The target is a protein-disulfide reductase from a nematode, and the binder is a 64-residue miniprotein. All structures and binding outcomes here come from computation, and none from experiment.

Target sequence: MAEKLKGKTLMKVANGQSSKVNASEHLKNKVVALYFSAHWCPPCRSFTPVLKDFYEEVGDKDFEVIFVSFDRSEADLATYLNEAHGDWCYLPFGDPLIRELSELYNVQGIPALVVINPAGEVVTNNGRAEVMGQMSIPPSEVLKKWKADCGI

Starting binder: NPSDEYFLRDRDGIVVIFTRDELRETLSELSEYSEEELREFLSNYSEEDRQVILEFLREYLREQ

Folding the sequences together gives this model.
């Protein structure tokens, strides 16, 4: 797990409701995709439903998405979650981890999907393109590759 | 290349990364906007990139 996430609390959406989860427990033994995105960003709005379909196809047994929002208000973040996102994790508005993770993984533009192993090392910085290719490569095969690269 | 990427900077300096298809989809939507809607959309981008978007939109409209 990325050092920055140890001991931290994430929000997890389930059945349209958010609850707190412990990052160390919830992310244990999972491939993690850090999703940097914002509602005001047209390509982000185009990509989010594709990622949601991917997530629903592979399930959350050994895979998790964490939405790292570049939205400019708590209300905008909430609107985006309710309109477009899957039942995955997110960082609440104003969480210092938002900037810390974007700096750690050198995120220079959005949408970005950075896939990391349990040690927090980058498996791929091209997760957006790999997810977008699901018409050619099934989501289960994409996840299988990421798991192999993670050693799980 | 269908994976060609276009980079536009928002008003706070954050880069927005479009594929060619996503840019064309966005331009298609913008072509239906009122003047007020277009102004609001453009306000999200840097001054430099507002002009780039307008040039893309003009080109898109010529192709129609």
């Amino acid at each position: 797990m990325a050092e920055k996430l140890k001991g931290k609390t994430l929000m997890k959406v389930a059945n349209g409701q958010s609850s707190k989860v412990n990052a160390s427990e919830h992310l244990k033994n999972k491939v993690v995709a850090l999703y940097f995105s914002a509602h005001w960003c047209p390509p982000c709005r185009s990509f989010t439903p594709v990622l949601k379909d991917f997530y629903e196809e592979v399930g959350d047994k050994d895979f998790e998405v964490i939405f790292v929002s570049f939205d400019r208000s708590e209300a905008d973040l909430a609107t985006y979650l309710n309109e477009a996102h899957g039942d995955w994790c997110y960082l609440p508005f104003g969480d210092p981890l938002i900037r810390e993770l974007s700096e750690l993984y050198n995120v220079q533009g959005i949408p970005a999907l950075v896939v990391i192993n349990p040690a927090g090392e980058v498996v791929t910085n091209n997760g957006r393109a790999e997810v977008m290719g699901q018409m050619s490569i099934p989501p289960s095969e994409v996840l299988k590759k990421w798991k192999a690269d993670c050693g799980i | 290349n269908p994976s060609d990427e276009y980079f536009l900077r928002d008003r706070d300096g954050i880069v927005v990364i479009f594929t060619r298809d996503e840019l064309r989809e966005t331009l298609s939507e913008l072509s239906e906007y009122s003047e007020e809607e277009l102004r609001e959309f453009l306000s999200n981008y840097s001054e430099e990139d507002r002009q780039v978007i307008l040039e893309f939109l003009r080109e898109y409209l010529r192709e129609q």

The site centres on the target's Trp40, Cys41, Pro42 and Pro43, where a loop runs into a helix. Nearby lie Phe70, a loop from Gln108 to Pro111, and two positive side chains, Arg72 and Arg128. The binder meets this surface with two strands, two helices and their loops. Each trial mutates the working design, the best binder so far, and is compared with it.

What happens when V16M/F18M puts two methionines on the binder's second strand? The variant is predicted to bind far worse. Val16 had rested against the target's Trp40 and Pro43, and Phe18 against its Pro42 and Pro43, but now no reliable bound arrangement emerges. Methionine is also hydrophobic, so shape may matter here as well as greasiness.

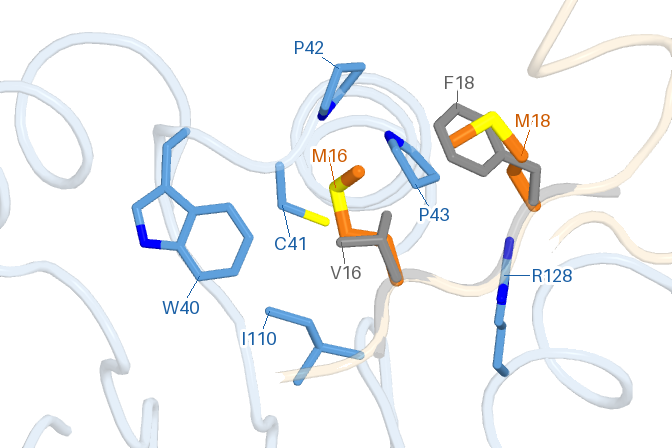
V16M/F18M near target Trp40, Pro42 and Pro43, with old side chains gray, new ones orange and target residues blue. Only one of the repeated predictions is pictured each time, with dashes for its possible hydrogen bonds; some don't hold up in repeat predictions, and the text doesn't count them.

How does E22Y/E25K/N44D fare? It scores far below the working design, and its placement is uncertain. Binder Glu22 had touched target Pro43 and formed a salt bridge with Arg128, which uncharged tyrosine cannot do. Binder Glu25 only grazed target Ser46, while Asn44 hydrogen-bonded to target Arg72. The missing bridge is a plausible cause, though three mutations share the result.

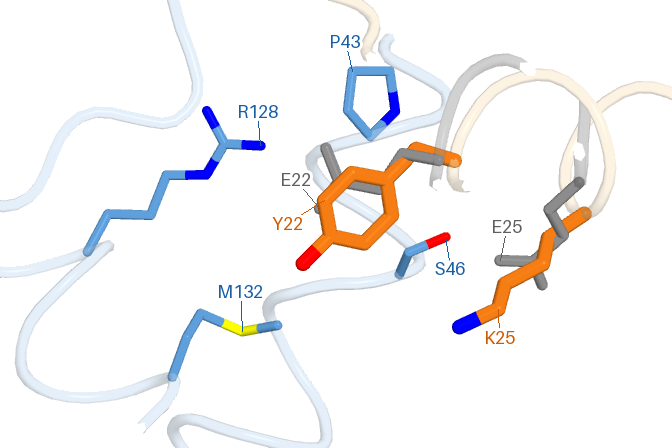
E22Y and E25K near target Pro43, Ser46 and Arg128.

What about three ring-bearing side chains, V16W/E22F/E25H? The modelled interface deteriorates sharply, leaving no dependable pose. Tryptophan may be too bulky for the space Val16 fills beside target Trp40 and Pro43, and phenylalanine removes the charge that paired with target Arg128. Position 25 had little contact to lose.

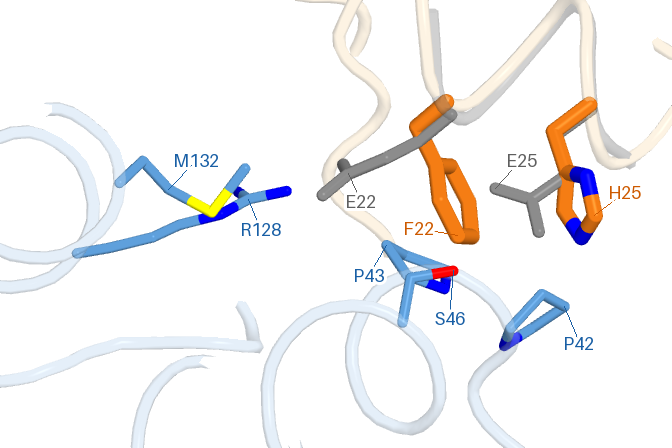
E22F and E25H laid onto the earlier design's pose, near target Pro43, Ser46 and Arg128.

Where does E25K/T26F/R39E leave the binder? It is predicted to bind better and becomes the working design. In the binder's first helix, Lys25 still just brushes target Ser46, and Phe26 lies against target Pro42 as threonine did. Position 39, in the second helix, has no lasting contact before or after. Aromatic rings stack well on proline, so Phe26 may help, but the unchanged contacts do not settle which mutation matters.

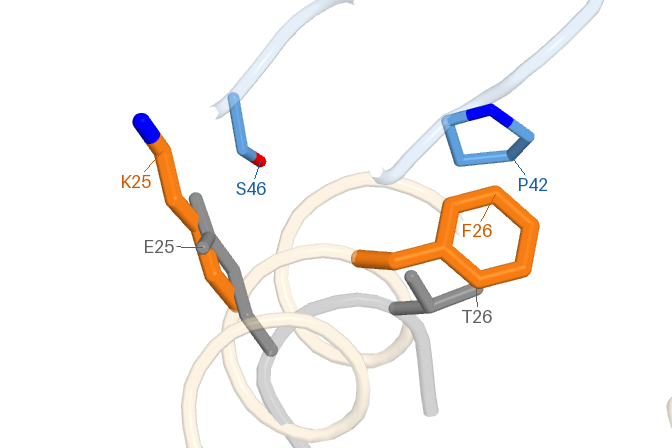
T26F and E25K beside target Pro42 and Ser46.

What does D10I/E22N do? Predicted binding falls steeply, and the binder has no convincing position on the target. Asp10, on its first strand, had touched target Trp40 and paired with Arg72, while Glu22 paired with target Arg128. Both replacements are neutral, and giving up two salt bridges at once may be too costly.

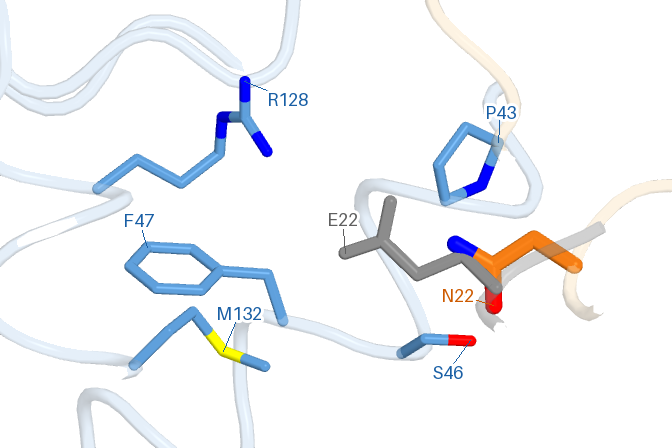
E22N near target Pro43, Ser46 and Arg128.

And R11Q/E22S? This variant scores below the working design. Binder Gln11 rests against target Arg72, where Arg11 had brought an unfavorable like charge. Ser22 keeps the contact with target Pro43 but loses the bridge to Arg128. Binder Glu5 picks up that arginine instead, while the backbone of Ile17 loses its hydrogen bond to it. The disruption around Arg128 seems to outweigh any relief near Arg72.

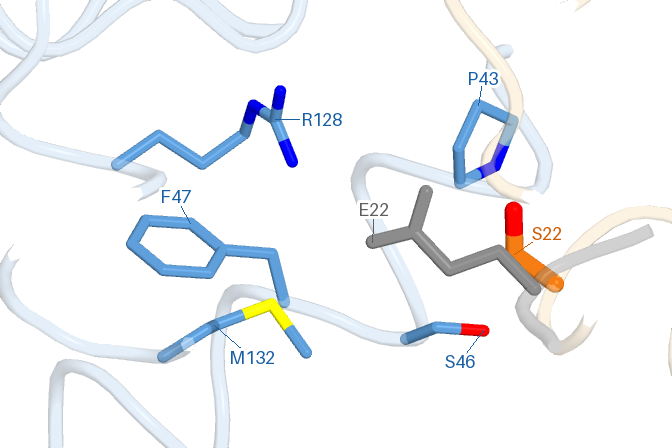
E22S near target Pro43, Ser46 and Arg128.

What follows from R11D/D12W/F18V? The binder is predicted to bind much worse. In its loop, Asp11 gains a salt bridge to target Arg72, but Trp12 gives one up and only skims Arg72 and Arg99. Val18 reaches target Pro43 but no longer Pro42.

The second strand also shifts. Binder Ile14 trades target Trp40 for Gly109, Val15 gains a backbone bond to target Gln108, and Val16 meets target Cys41. Binder Ile17 loses both target Gly109 and its backbone bond to Ile110. The new contacts apparently cannot replace the original fit.

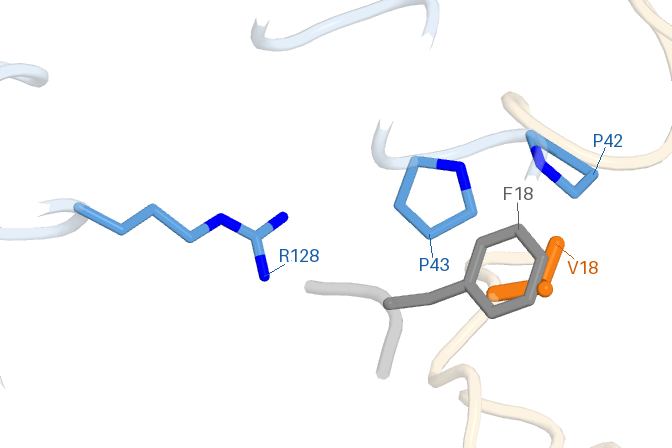
F18V beside target Pro42, Pro43 and Arg128.

How does the binder take F26V/Y45L? It scores far lower, with no trustworthy pose. Phe26 had covered target Pro42, and Tyr45, in a binder loop, lightly touched target Trp40 and Pro42. Two aromatic rings give way to smaller side chains, which may leave Pro42 poorly covered or unsettle the binder's own fold.

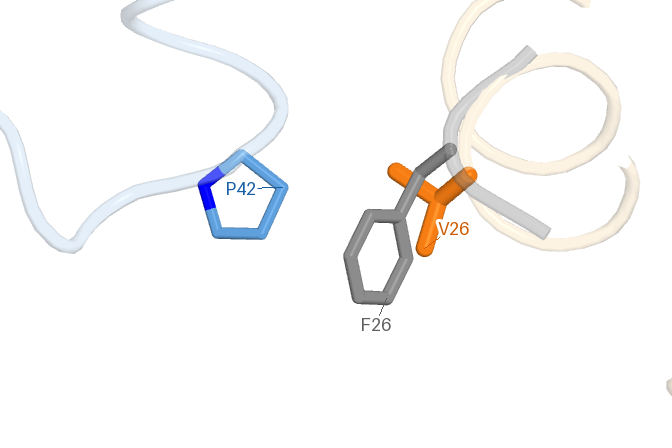
F26V beside target Pro42.

What is the effect of E22K/F41M? The modelled interface deteriorates greatly, and the binder's placement becomes unclear. Lysine puts a positive charge where Glu22 paired with target Arg128, probably turning attraction into repulsion. Methionine replaces a ring in the binder's second helix that lay against target Pro42, and its share in the loss is unknown.

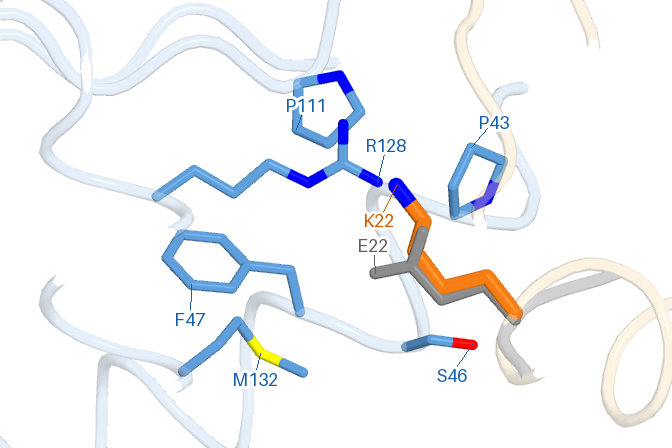
E22K laid onto the earlier design's pose, near target Pro43 and Arg128.

How does D10W/F18V compare? It falls far below the working design. Binder Trp10 still touches target Trp40 but cannot form a salt bridge with Arg72. Val18 again reaches only Pro43 of the two target prolines. Both F18V variants fare badly, which suggests that valine is too small here, although neither tests it alone.

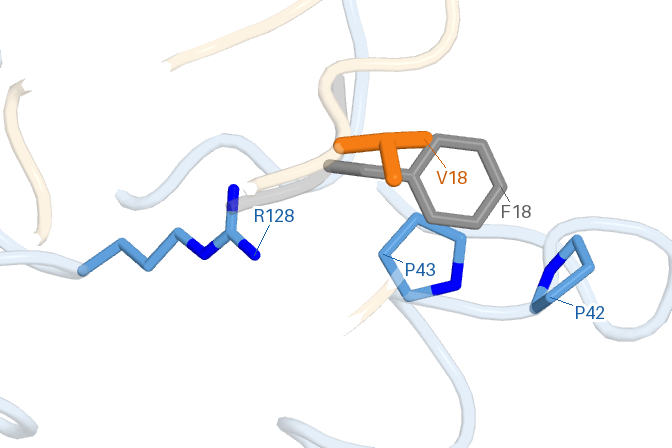
F18V with target Pro42, Pro43 and Arg128.

What comes of D12Q/F18D? Binding is predicted to be far weaker, and no clear pose is found. Glutamine removes the charge that binder Asp12 offered target Arg72. Aspartate replaces the Phe18 ring with a small charged group, likely a poor partner for the target's nonpolar Pro42 and Pro43.

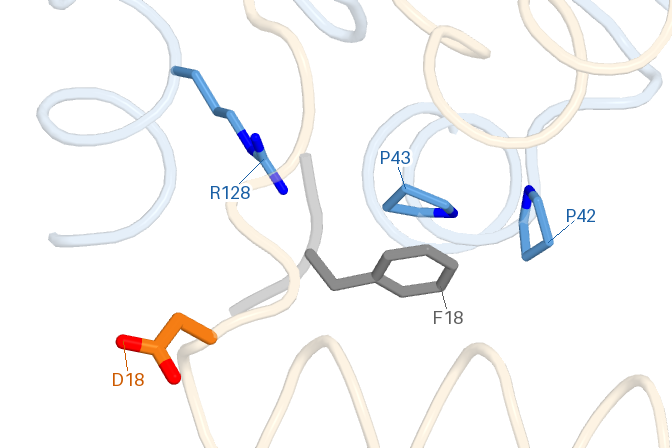
F18D laid onto the earlier design's pose, near target Pro42 and Pro43.

What does N1G/N44D bring? The modelled interface improves, and both mutations join the working design. The binder's first residue has no persistent target contact in either form. At loop position 44, a hydrogen bond to target Arg72 becomes a salt bridge, with aspartate adding charge in nearly the same shape as asparagine. That is the likelier source of the gain. Since E25K and N44D now both sit in improved designs, suspicion for the second trial's loss falls on E22Y.

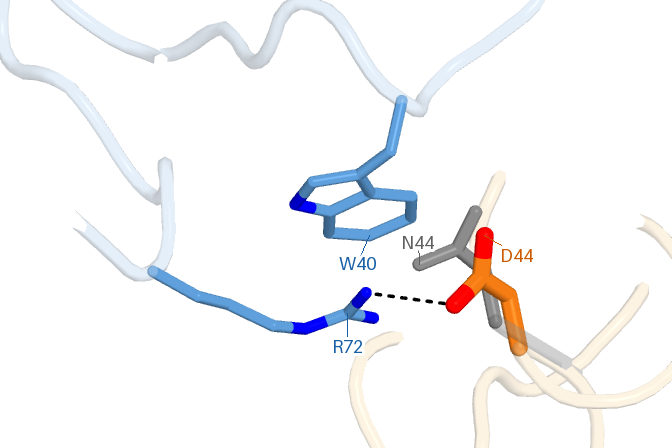
N44D beside target Trp40 and Arg72.

How is I17Y/F18N received? The variant scores well below the working design and has no credible pose. Binder Ile17 had lain against target Gly109, with its backbone hydrogen-bonded to Ile110 and Arg128. Tyrosine could keep those bonds in principle, but its bulk may displace the strand. Small, polar Asn18 also gives up the ring that covered the target's prolines.

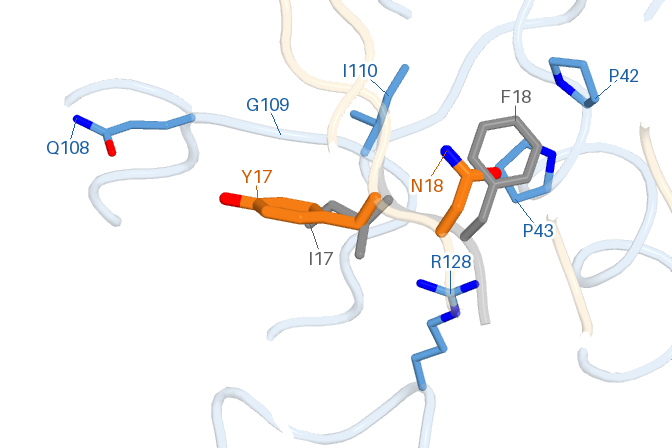
I17Y/F18N near target Pro42, Pro43, Gly109, Ile110 and Arg128.

What happens with D10A/V15F/I17P? Predicted binding drops heavily, and the binder cannot be placed reliably. Its Val15 and Ile17 had both touched target Gly109 and made backbone hydrogen bonds with Ile110. Proline lacks a backbone NH and distorts strands, so it probably breaks this pairing. Phe15 may add crowding, and Ala10 drops a salt bridge to target Arg72.

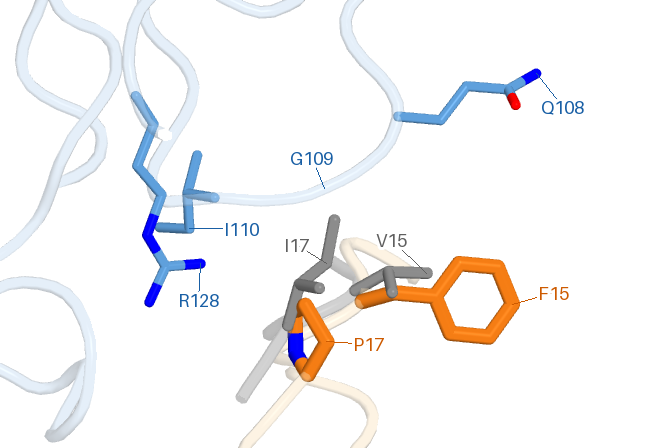
V15F and I17P along target Gln108, Gly109 and Ile110, with Arg128.

Where does D10M/F41H stand? It scores above the working design and takes its place. Binder Met10 keeps the contact with target Trp40 but has no bridge to Arg72. His41 lacks the steady contact that Phe41 made with target Pro42, and binder Val15 stops touching target Gly109.

Binder Arg11 also no longer sits close to target Arg72. That relief, or a good fit of flexible methionine against tryptophan, might offset the losses, but the contacts alone do not explain the gain. Evidently the salt bridge from position 10 can be spared in this setting.

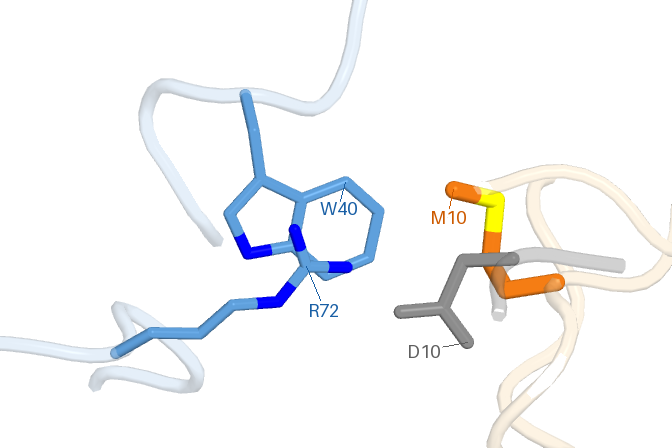
D10M beside target Trp40 and Arg72.

What does E22Y/E29D do? It is predicted to bind far worse. Binder Tyr22 keeps the contacts that Glu22 makes with target Pro43 and Ser46 and adds Pro42. However, the salt bridge to Arg128 goes, as does that arginine's hydrogen bond to the backbone of binder Ile17. Further along the helix, Asp29 loses only a faint contact with target Arg45. Extra packing appears to be a poor exchange for the bonds to Arg128.

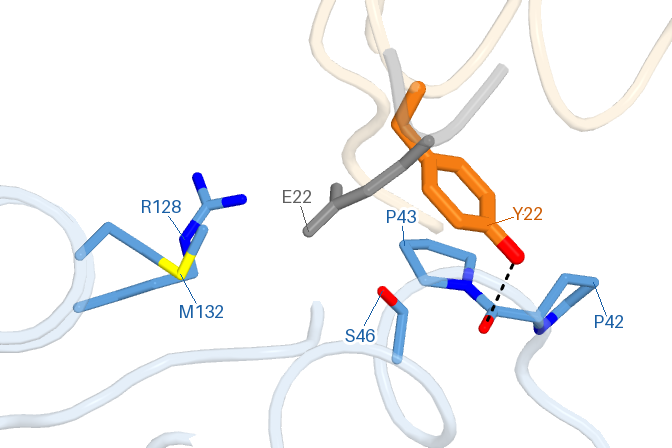
E22Y near target Pro42, Pro43, Ser46 and Arg128.

The best design overall carries N1G/D10M/E25K/T26F/R39E/F41H/N44D. It is predicted to bind far better than the starting binder, and its interface is modelled with confidence.

Final binder: GPSDEYFLRMRDGIVVIFTRDELRKFLSELSEYSEEELEEHLSDYSEEDRQVILEFLREYLREQ

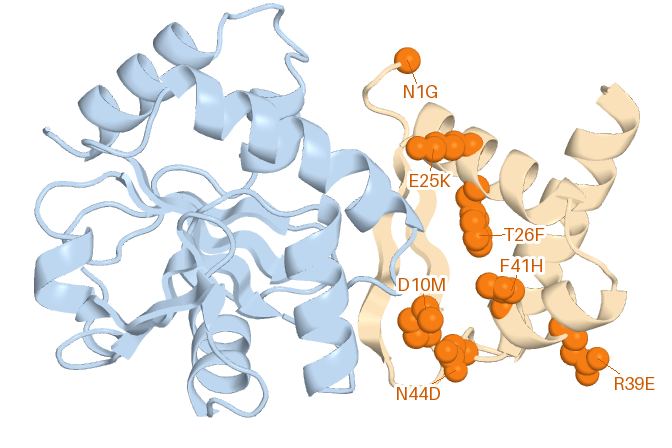
The whole final complex, with the target pale blue, the binder pale orange and side chains that differ from the start as orange spheres.

The predictions favor a binder built around a hydrophobic strand. Its Val15 and Ile17 pair through their backbones with target Ile110, Ile14 sits against target Trp40, Phe70 and Ile110, and compact Val16 fits by target Trp40 and Pro43. They also favor aromatic rings over the target's prolines, at binder positions 18 and 26, and accept methionine at position 10 against Trp40. Acidic side chains suit the two target arginines, with Glu22 facing Arg128 and Asp44 facing Arg72.

Mutations always came in groups, so the evidence for any single position is indirect. Still, every variant that replaced Glu22 or Phe18 scored lower, as did every one that altered positions 15 to 17. The predictions argue against proline or added bulk in that stretch of strand, small or polar side chains at position 18, and any loss of negative charge at position 22.